The target is UPF0122 protein DCY75_04175, from Eubacteriales.

Target sequence: MVVCVKKKTLHLLGGAGMEKNIRLTLLYDQYSELLSEKKQRVFELYYHEDLSLAEISEPTKTTRQGVRDLLARTADELLRYEEALGLLEKSCIRQDSAAKIKEILQDNPSMLKKIEPLLNELI

Starting minibinder: SSSSRRRGGRLVSRFTVRNLLQYIDSFENEEIRRKLRELYEELKDENGGITAYEVLQIYDEANELQQ

Structure prediction before any mutation:
Amino acid sequence: MVVCVKKKTLHLLGGAGMEKNIRLTLLYDQYSELLSEKKQRVFELYYHEDLSLAEISEPTKTTRQGVRDLLARTADELLRYEEALGLLEKSCIRQDSAAKIKEILQDNPSMLKKIEPLLNELI
Amino acid sequence: SSSSRRRGGRLVSRFTVRNLLQYIDSFENEEIRRKLRELYEELKDENGGITAYEVLQIYDEANELQQ
Repeated sequence: MVVCVKKKTLHLLGGAGMEKNIRLTLLYDQYSELLSEKKQRVFELYYHEDLSLAEISEPTKTTRQGVRDLLARTADELLRYEEALGLLEKSCIRQDSAAKIKEILQDNPSMLKKIEPLLNELI
Repeated sequence: SSSSRRRGGRLVSRFTVRNLLQYIDSFENEEIRRKLRELYEELKDENGGITAYEVLQIYDEANELQQ
């Protein structure tokens, strides 16, 4: 089945109001290596391990306000990386295009078999 | 026949999958939960992995079902 991603959903990656945890963890999956180790640890403790600001403060030797500031800066950095690089959006566009190509070829299985490995390399 | 089906594209982390499933499970409407869970089962690979594109497809479907 081929399903197109709506343009308004792609805009939600850069906007407010969508499920924040989904948006931020998608960006983190893409860009975590660009973040400092401390920002990675604080992000993971908060978003992956569901710790409170107080619970993060002790192991990171940071105040609750310091944790809140690091989380805010980390979220801002992730958004800025996607604004500048667009890697998540481009990956989604490539997959959407590949899905449409497969749909066009669905009635030509010999061609689809030849094309599919190439599409998997591109996406 | 597709025990080793290959899939292109970078998979999201297991934490992103968990967050998506929690999002689906948060819907009060049982029919919406069922339809979104079925879509996840159609899209996932044998290890439960999905791509960011597939996360967004589920999000789009959720938005449409709420209209």

Every structure and outcome here is a computed prediction, and none comes from a measurement.

## Serine 13

Binder loop residue S13 hydrogen-bonds to the target's D29 through both backbone and side chain. What does S13Y do to the starting design, our first reference?

The candidate underperforms in silico by a wide margin and is set aside. It cannot be placed reliably on the target, perhaps because tyrosine holds its hydroxyl too far out to reproduce serine's close fit.

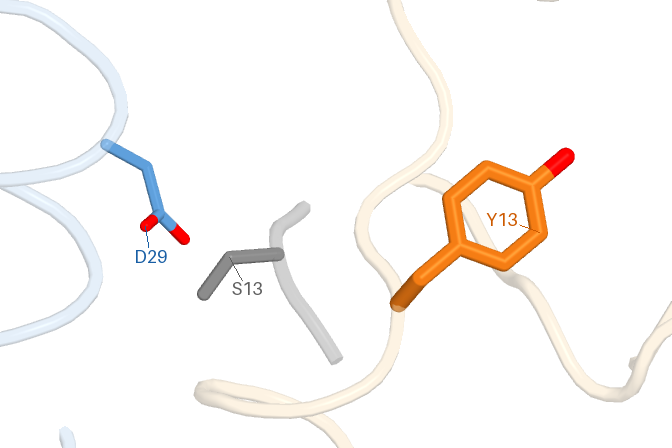
S13Y overlaid on the reference pose near target D29, with the old side chain gray, the new one orange and target residues blue. Only one of the repeated predictions is pictured each time, with dashes for its possible hydrogen bonds; only those that persist from model to model count as bonds in the text.

## Arginine 10

In the same binder loop, R10 hydrogen-bonds to the backbone of target D29. How does R10Y fare?

It greatly underperforms the reference in silico and is dropped. No dependable pose emerges, so we can only infer that tyrosine lacks the reach or geometry to replace arginine's bond.

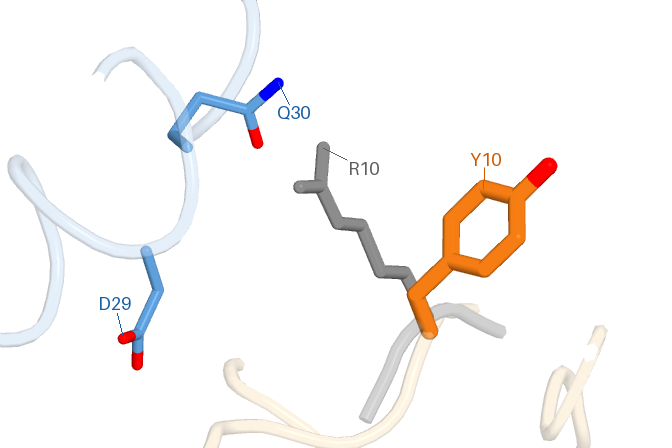
R10Y overlaid on the reference pose, with target D29 and Q30.

## Phenylalanine 15

F15, in the binder's first helix, rests against target H48. What comes of adding a hydroxyl with F15Y?

This candidate outperforms the reference in silico and replaces it. The ring still meets H48. Elsewhere, binder V12 gains contact with target L26, binder T16 bonds to the backbone of target T25, and binder Y59 moves its hydrogen bond from the side chain of target E19 to its backbone. The benefit may lie in these small adjustments.

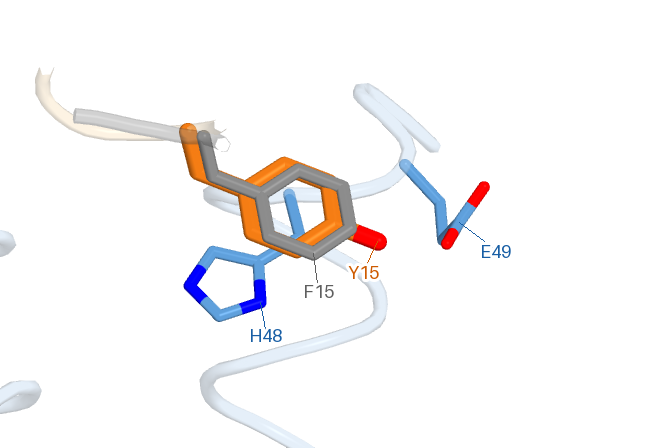
F15Y beside target H48 and E49.

## Positions 16 and 60

Binder T16 hydrogen-bonds to target T25 and D29 and leans on L26, while binder D60 has no steady partner. What should we expect from T16N/D60W?

The pair underperforms heavily in silico, and the reference stands. With no trustworthy pose, the loss of the well-connected threonine is the natural suspect, but this candidate cannot separate the mutations.

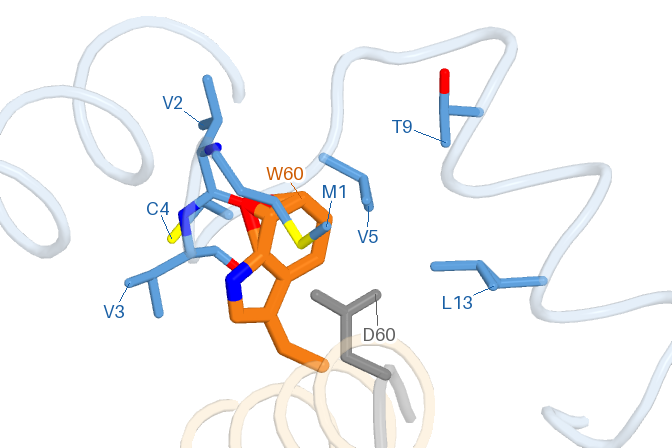
D60W with target residues including V5, T9 and L13.

## Positions 13 and 18

Binder S13 bonds to target D29, and binder R18 to the backbone of target Y47 and H48. Where does S13V/R18P lead?

In silico it severely underperforms and is discarded. The binder finds no convincing placement. Valine has no hydroxyl for D29, and proline can distort a helix, so either or both could be responsible.

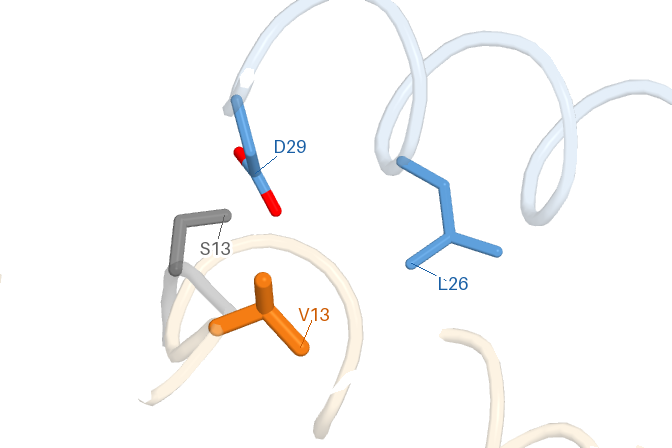
S13V overlaid on the reference pose, with target L26 and D29.

## Tyrosine 59

Y59, in the binder's third helix, lies against target L12, M18 and I22 and bonds to the backbone of E19. What if Y59R puts a positive charge here?

The candidate underperforms in silico, so tyrosine stays. Arginine touches only target E19, the pose shifts, and binder T16 loses its bond to the backbone of target T25. A charged group probably suits this largely nonpolar patch poorly.

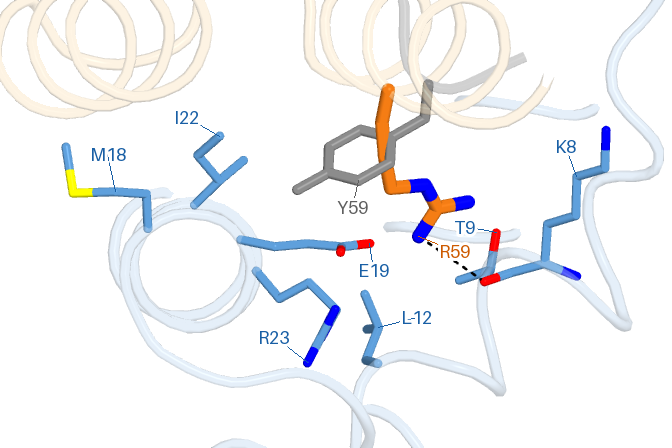
Y59R among target residues including L12, M18, E19 and I22.

## Threonine 16

Return to binder T16, with its target partners T25, L26 and D29. What does T16H do on its own?

It underperforms the reference in silico by a long way and is not kept. No reliable pose is predicted. Histidine can form hydrogen bonds, but the site plausibly needs threonine's compact combination of hydroxyl and methyl.

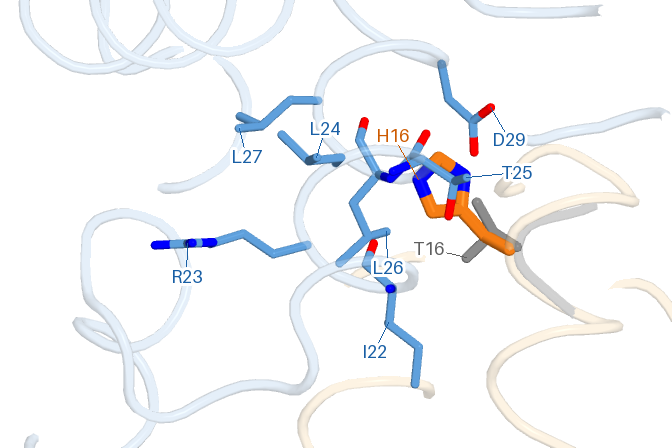
T16H overlaid on the reference pose, near target T25, L26 and D29.

## Tyrosine 15

Binder Y15 sits against target H48. How does a different ring, Y15H, compare?

Histidine underperforms tyrosine in silico, and the reference is unchanged. The new ring still touches H48, so the contacts do not explain the difference.

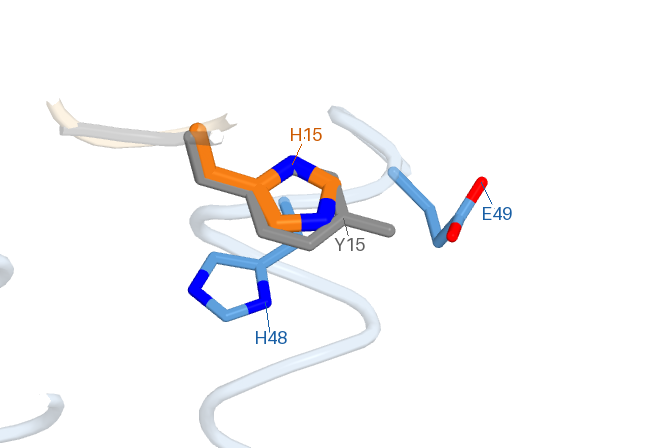
Y15H beside target H48 and E49.

## Positions 19 and 56

Binder N19 only grazes target N21, I22 and T25, while binder L56 contacts target T9 and C92. What happens when N19Y/L56F makes both aromatic?

The pair outperforms the reference in silico, and both mutations carry forward. Y19 lies against target N21, I22, T25 and Y47 and hydrogen-bonds to the Y47 backbone. F56 keeps leucine's partners and adds target L12, L13 and M18. Both rings appear to fill underused space, though neither can claim the gain alone.

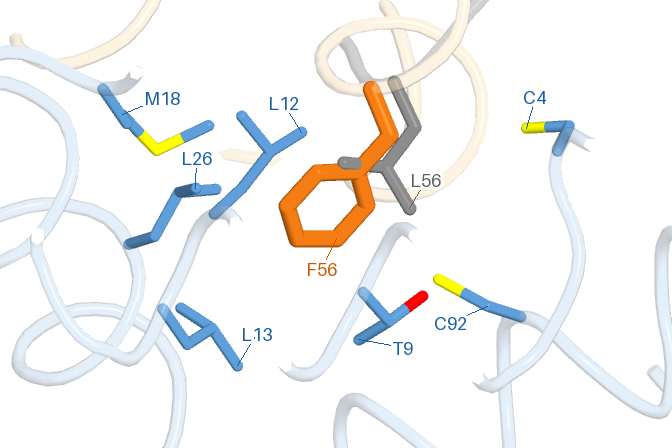
L56F among target residues including T9, L12, L13, M18 and C92.

## Asparagine 63

N63, in the binder's third helix, makes no lasting contact with the target. What does the longer side chain of N63R bring?

The candidate ties the reference in silico and is not adopted. Arginine ends up near target K8, a like charge, with no evident net cost.

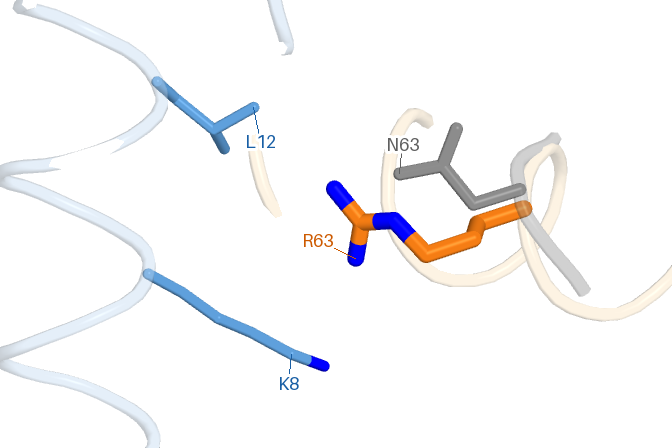
N63R near target K8 and L12.

## Glutamate 61

Binder E61 also lacks a steady target partner. Does reversing its charge with E61R matter?

Performance in silico is essentially unchanged, and glutamate stays. Arginine does not engage the target either, which probably explains the result, although binder Y23 loses a contact with target E19.

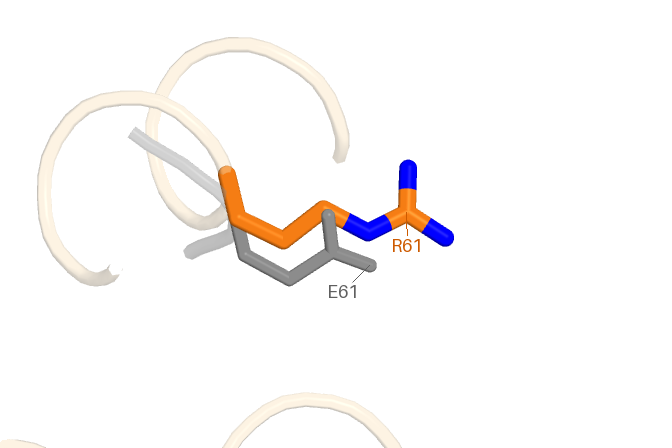
E61R, with no target residue close enough to draw.

## Serine 2

S2, in the binder's opening loop, has no regular contact with the target. What is the effect of stiffening it with S2P?

It comes out level in silico, leaving the reference in place. Proline likewise stays off the interface, and binder Y23 again loses contact with target E19 without apparent consequence.

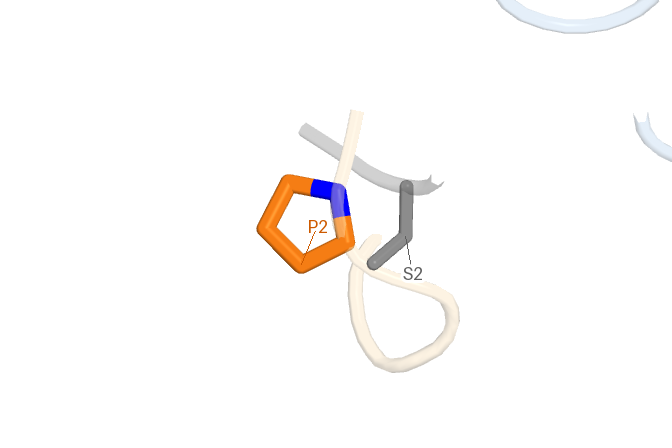
S2P, with no target residue near enough to show.

## Positions 13 and 59

Binder S13 bonds to target D29, and binder Y59 covers target L12, M18 and I22. How does S13N/Y59H turn out?

This candidate underperforms in silico and is dropped. N13 only brushes D29, H59 scarcely reaches L12, and binder T16 loses its bond to the backbone of target T25. Both sites loosen, so either mutation could account for the decline.

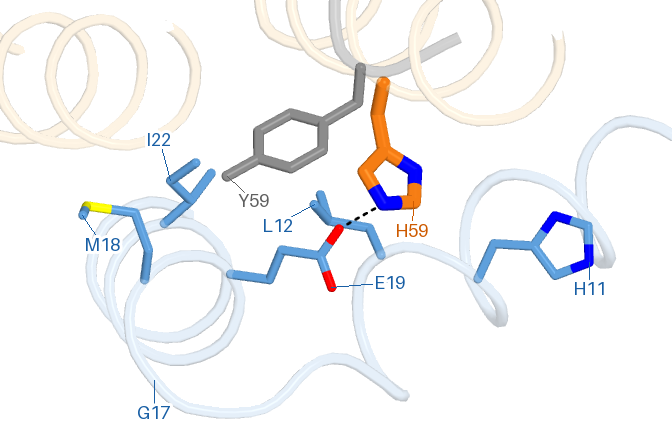
Y59H with target residues including L12, M18 and I22.

## Position 59 again

Take the same binder Y59, against target L12, M18 and I22. What follows when Y59M exchanges its ring for a flexible chain?

Methionine outperforms tyrosine in silico and joins the reference. It rests on target E19 and I22, while binder Y23 gains contact with target M18 and a hydrogen bond to E19. Binder F56 trades target L12 and L13 for V5, and binder Y19 lets go of target I22. A pliable, nonpolar side chain may let its neighbours settle more favorably.

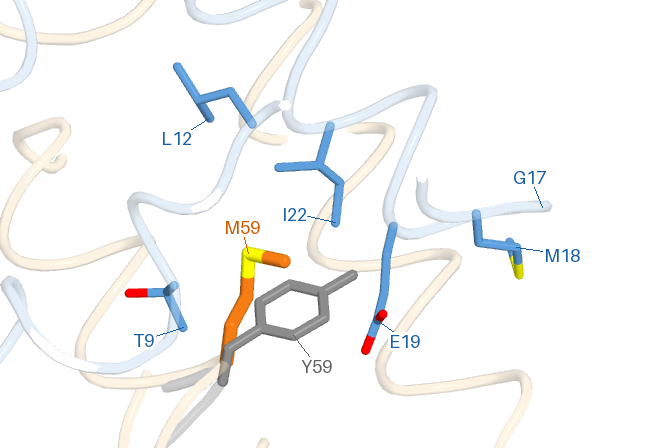
Y59M with target residues including M18, E19 and I22.

## Positions 7 and 19

Binder R7 skims target N120. Binder Y19 contacts target N21, T25 and Y47 and bonds to the Y47 backbone. What does R7K/Y19K change?

In silico it roughly matches the reference, which is retained. K7 has no steady partner. K19 keeps the interactions with Y47 and forms a salt bridge to target D50, possibly offsetting the lost ring contacts.

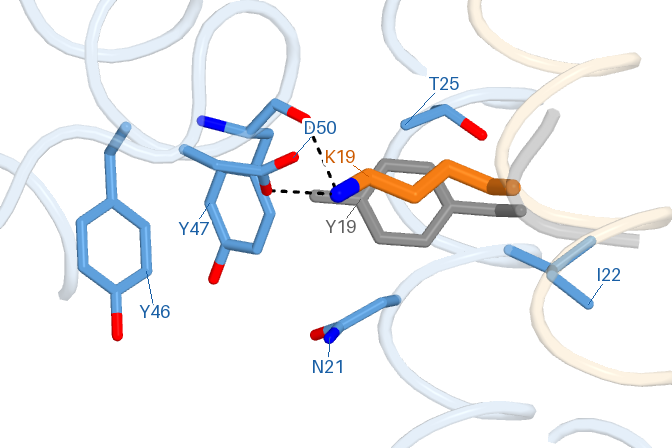
Y19K with target residues including N21, T25, Y47 and D50.

## Arginine 18

Binder R18 now hydrogen-bonds to the backbone of target H48. What happens on shortening it with R18S?

The candidate holds even in silico and is not carried forward. Serine makes no steady contact, and binder F56 loses touch with target V5. The arginine's bond seems dispensable in this design.

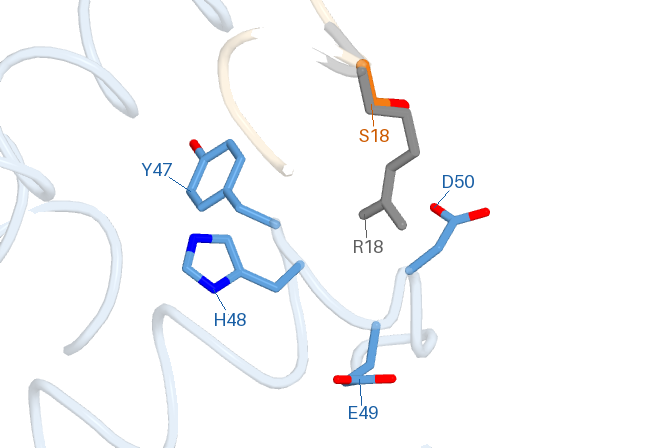
R18S near target Y47, H48, E49 and D50.

## Positions 19 and 22

Binder Y19 pairs its ring contacts with a bond to the backbone of target Y47, while binder Q22 hardly reaches target M18. How does the less polar Y19F/Q22V do?

It is on a par with the reference in silico, so neither mutation is kept. F19 retains target N21, T25 and Y47 without the hydrogen bond, and V22 settles against M18. Either that bond matters little or the valine compensates.

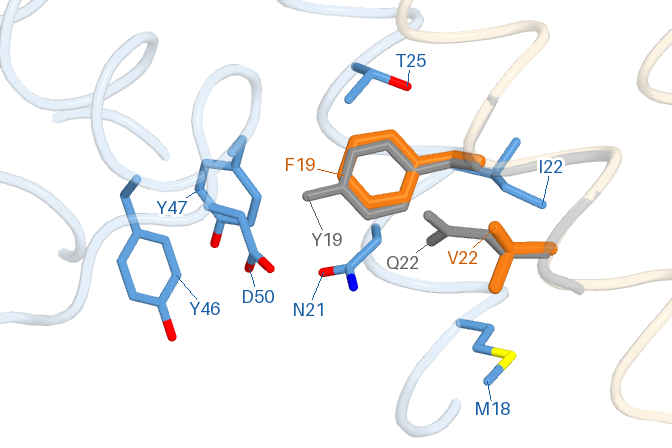
Y19F/Q22V with target residues including M18, N21, T25 and Y47.

## Glycine 9

Binder loop residue G9 lightly touches target Q95 and I123. What does a methyl group, G9A, do here?

There is no clear difference in silico, and glycine remains. Alanine presses against Q95 while binder T51 stops doing so, which suggests an even exchange.

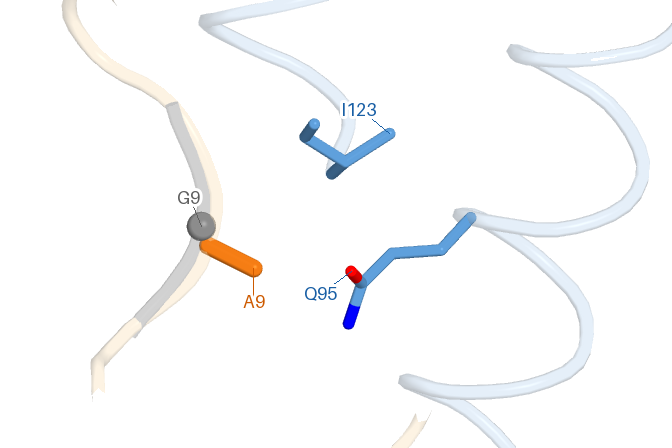
G9A beside target Q95 and I123.

## Positions 15 and 19

Binder Y15 meets target H48, and binder Y19 meets target N21, T25 and Y47. What results from combining two familiar mutations as Y15H/Y19K?

The combination performs about like the reference in silico and does not replace it. H15 keeps H48, and K19 again engages target Y47 and D50. Binder R6 gains a backbone hydrogen bond to target N120, and binder M59 reaches target R23. These additions may offset histidine's earlier cost, though the reference has also changed since then.

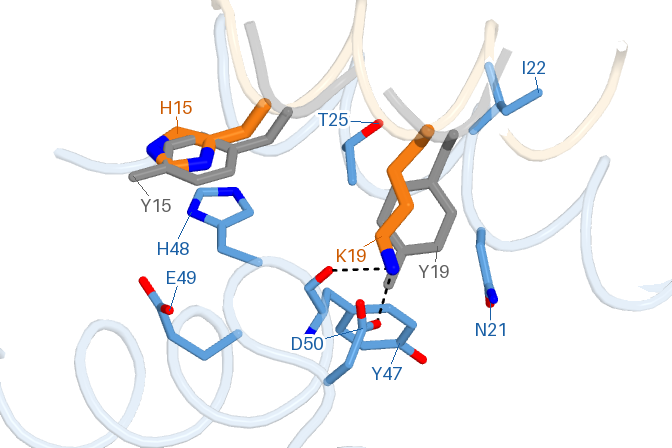
Y15H/Y19K with target residues including Y47, H48 and D50.

## What the predictions favor

The best design carries F15Y/N19Y/L56F/Y59M and far outperforms the starting design in silico, with a confidently predicted interface.

Final sequence: SSSSRRRGGRLVSRYTVRYLLQYIDSFENEEIRRKLRELYEELKDENGGITAYEVFQIMDEANELQQ

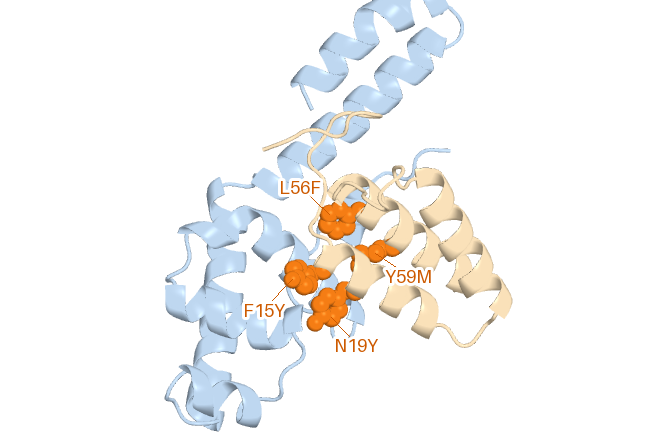
The final complex, with the target pale blue, the binder pale orange and side chains that differ from the start as orange spheres.

Around target T25, L26 and D29, the predictions favor keeping the binder's R10, S13 and T16: a long hydrogen-bond donor and two small hydroxyl-bearing residues. A ring substituted at any one of them carries a large predicted cost.

Aromatic residues are favored elsewhere. Tyrosine at binder position 15 suits target H48. Binder Y19 and F56 help as a pair, the first lying against target N21, T25 and Y47, the second finally against V5, L10, L26, L88 and C92. Position 19 also appears to tolerate lysine or phenylalanine, each tested only alongside another mutation. At binder position 59, methionine is preferred to tyrosine, and tyrosine to arginine.

The modelled interface also includes binder Y23 against target M18, E19 and I22, binder V12 and V55 against target L26, and binder T51 and Y53 around target Q95, although no candidate tests them. Mutations at binder positions 2, 9, 61 and 63 make little difference, as does R18S. Overall, the predictions favor a binder that fills the surrounding surfaces with aromatic and nonpolar side chains, avoids a positive charge at position 59, and leaves the hydrogen bonds to target D29 undisturbed.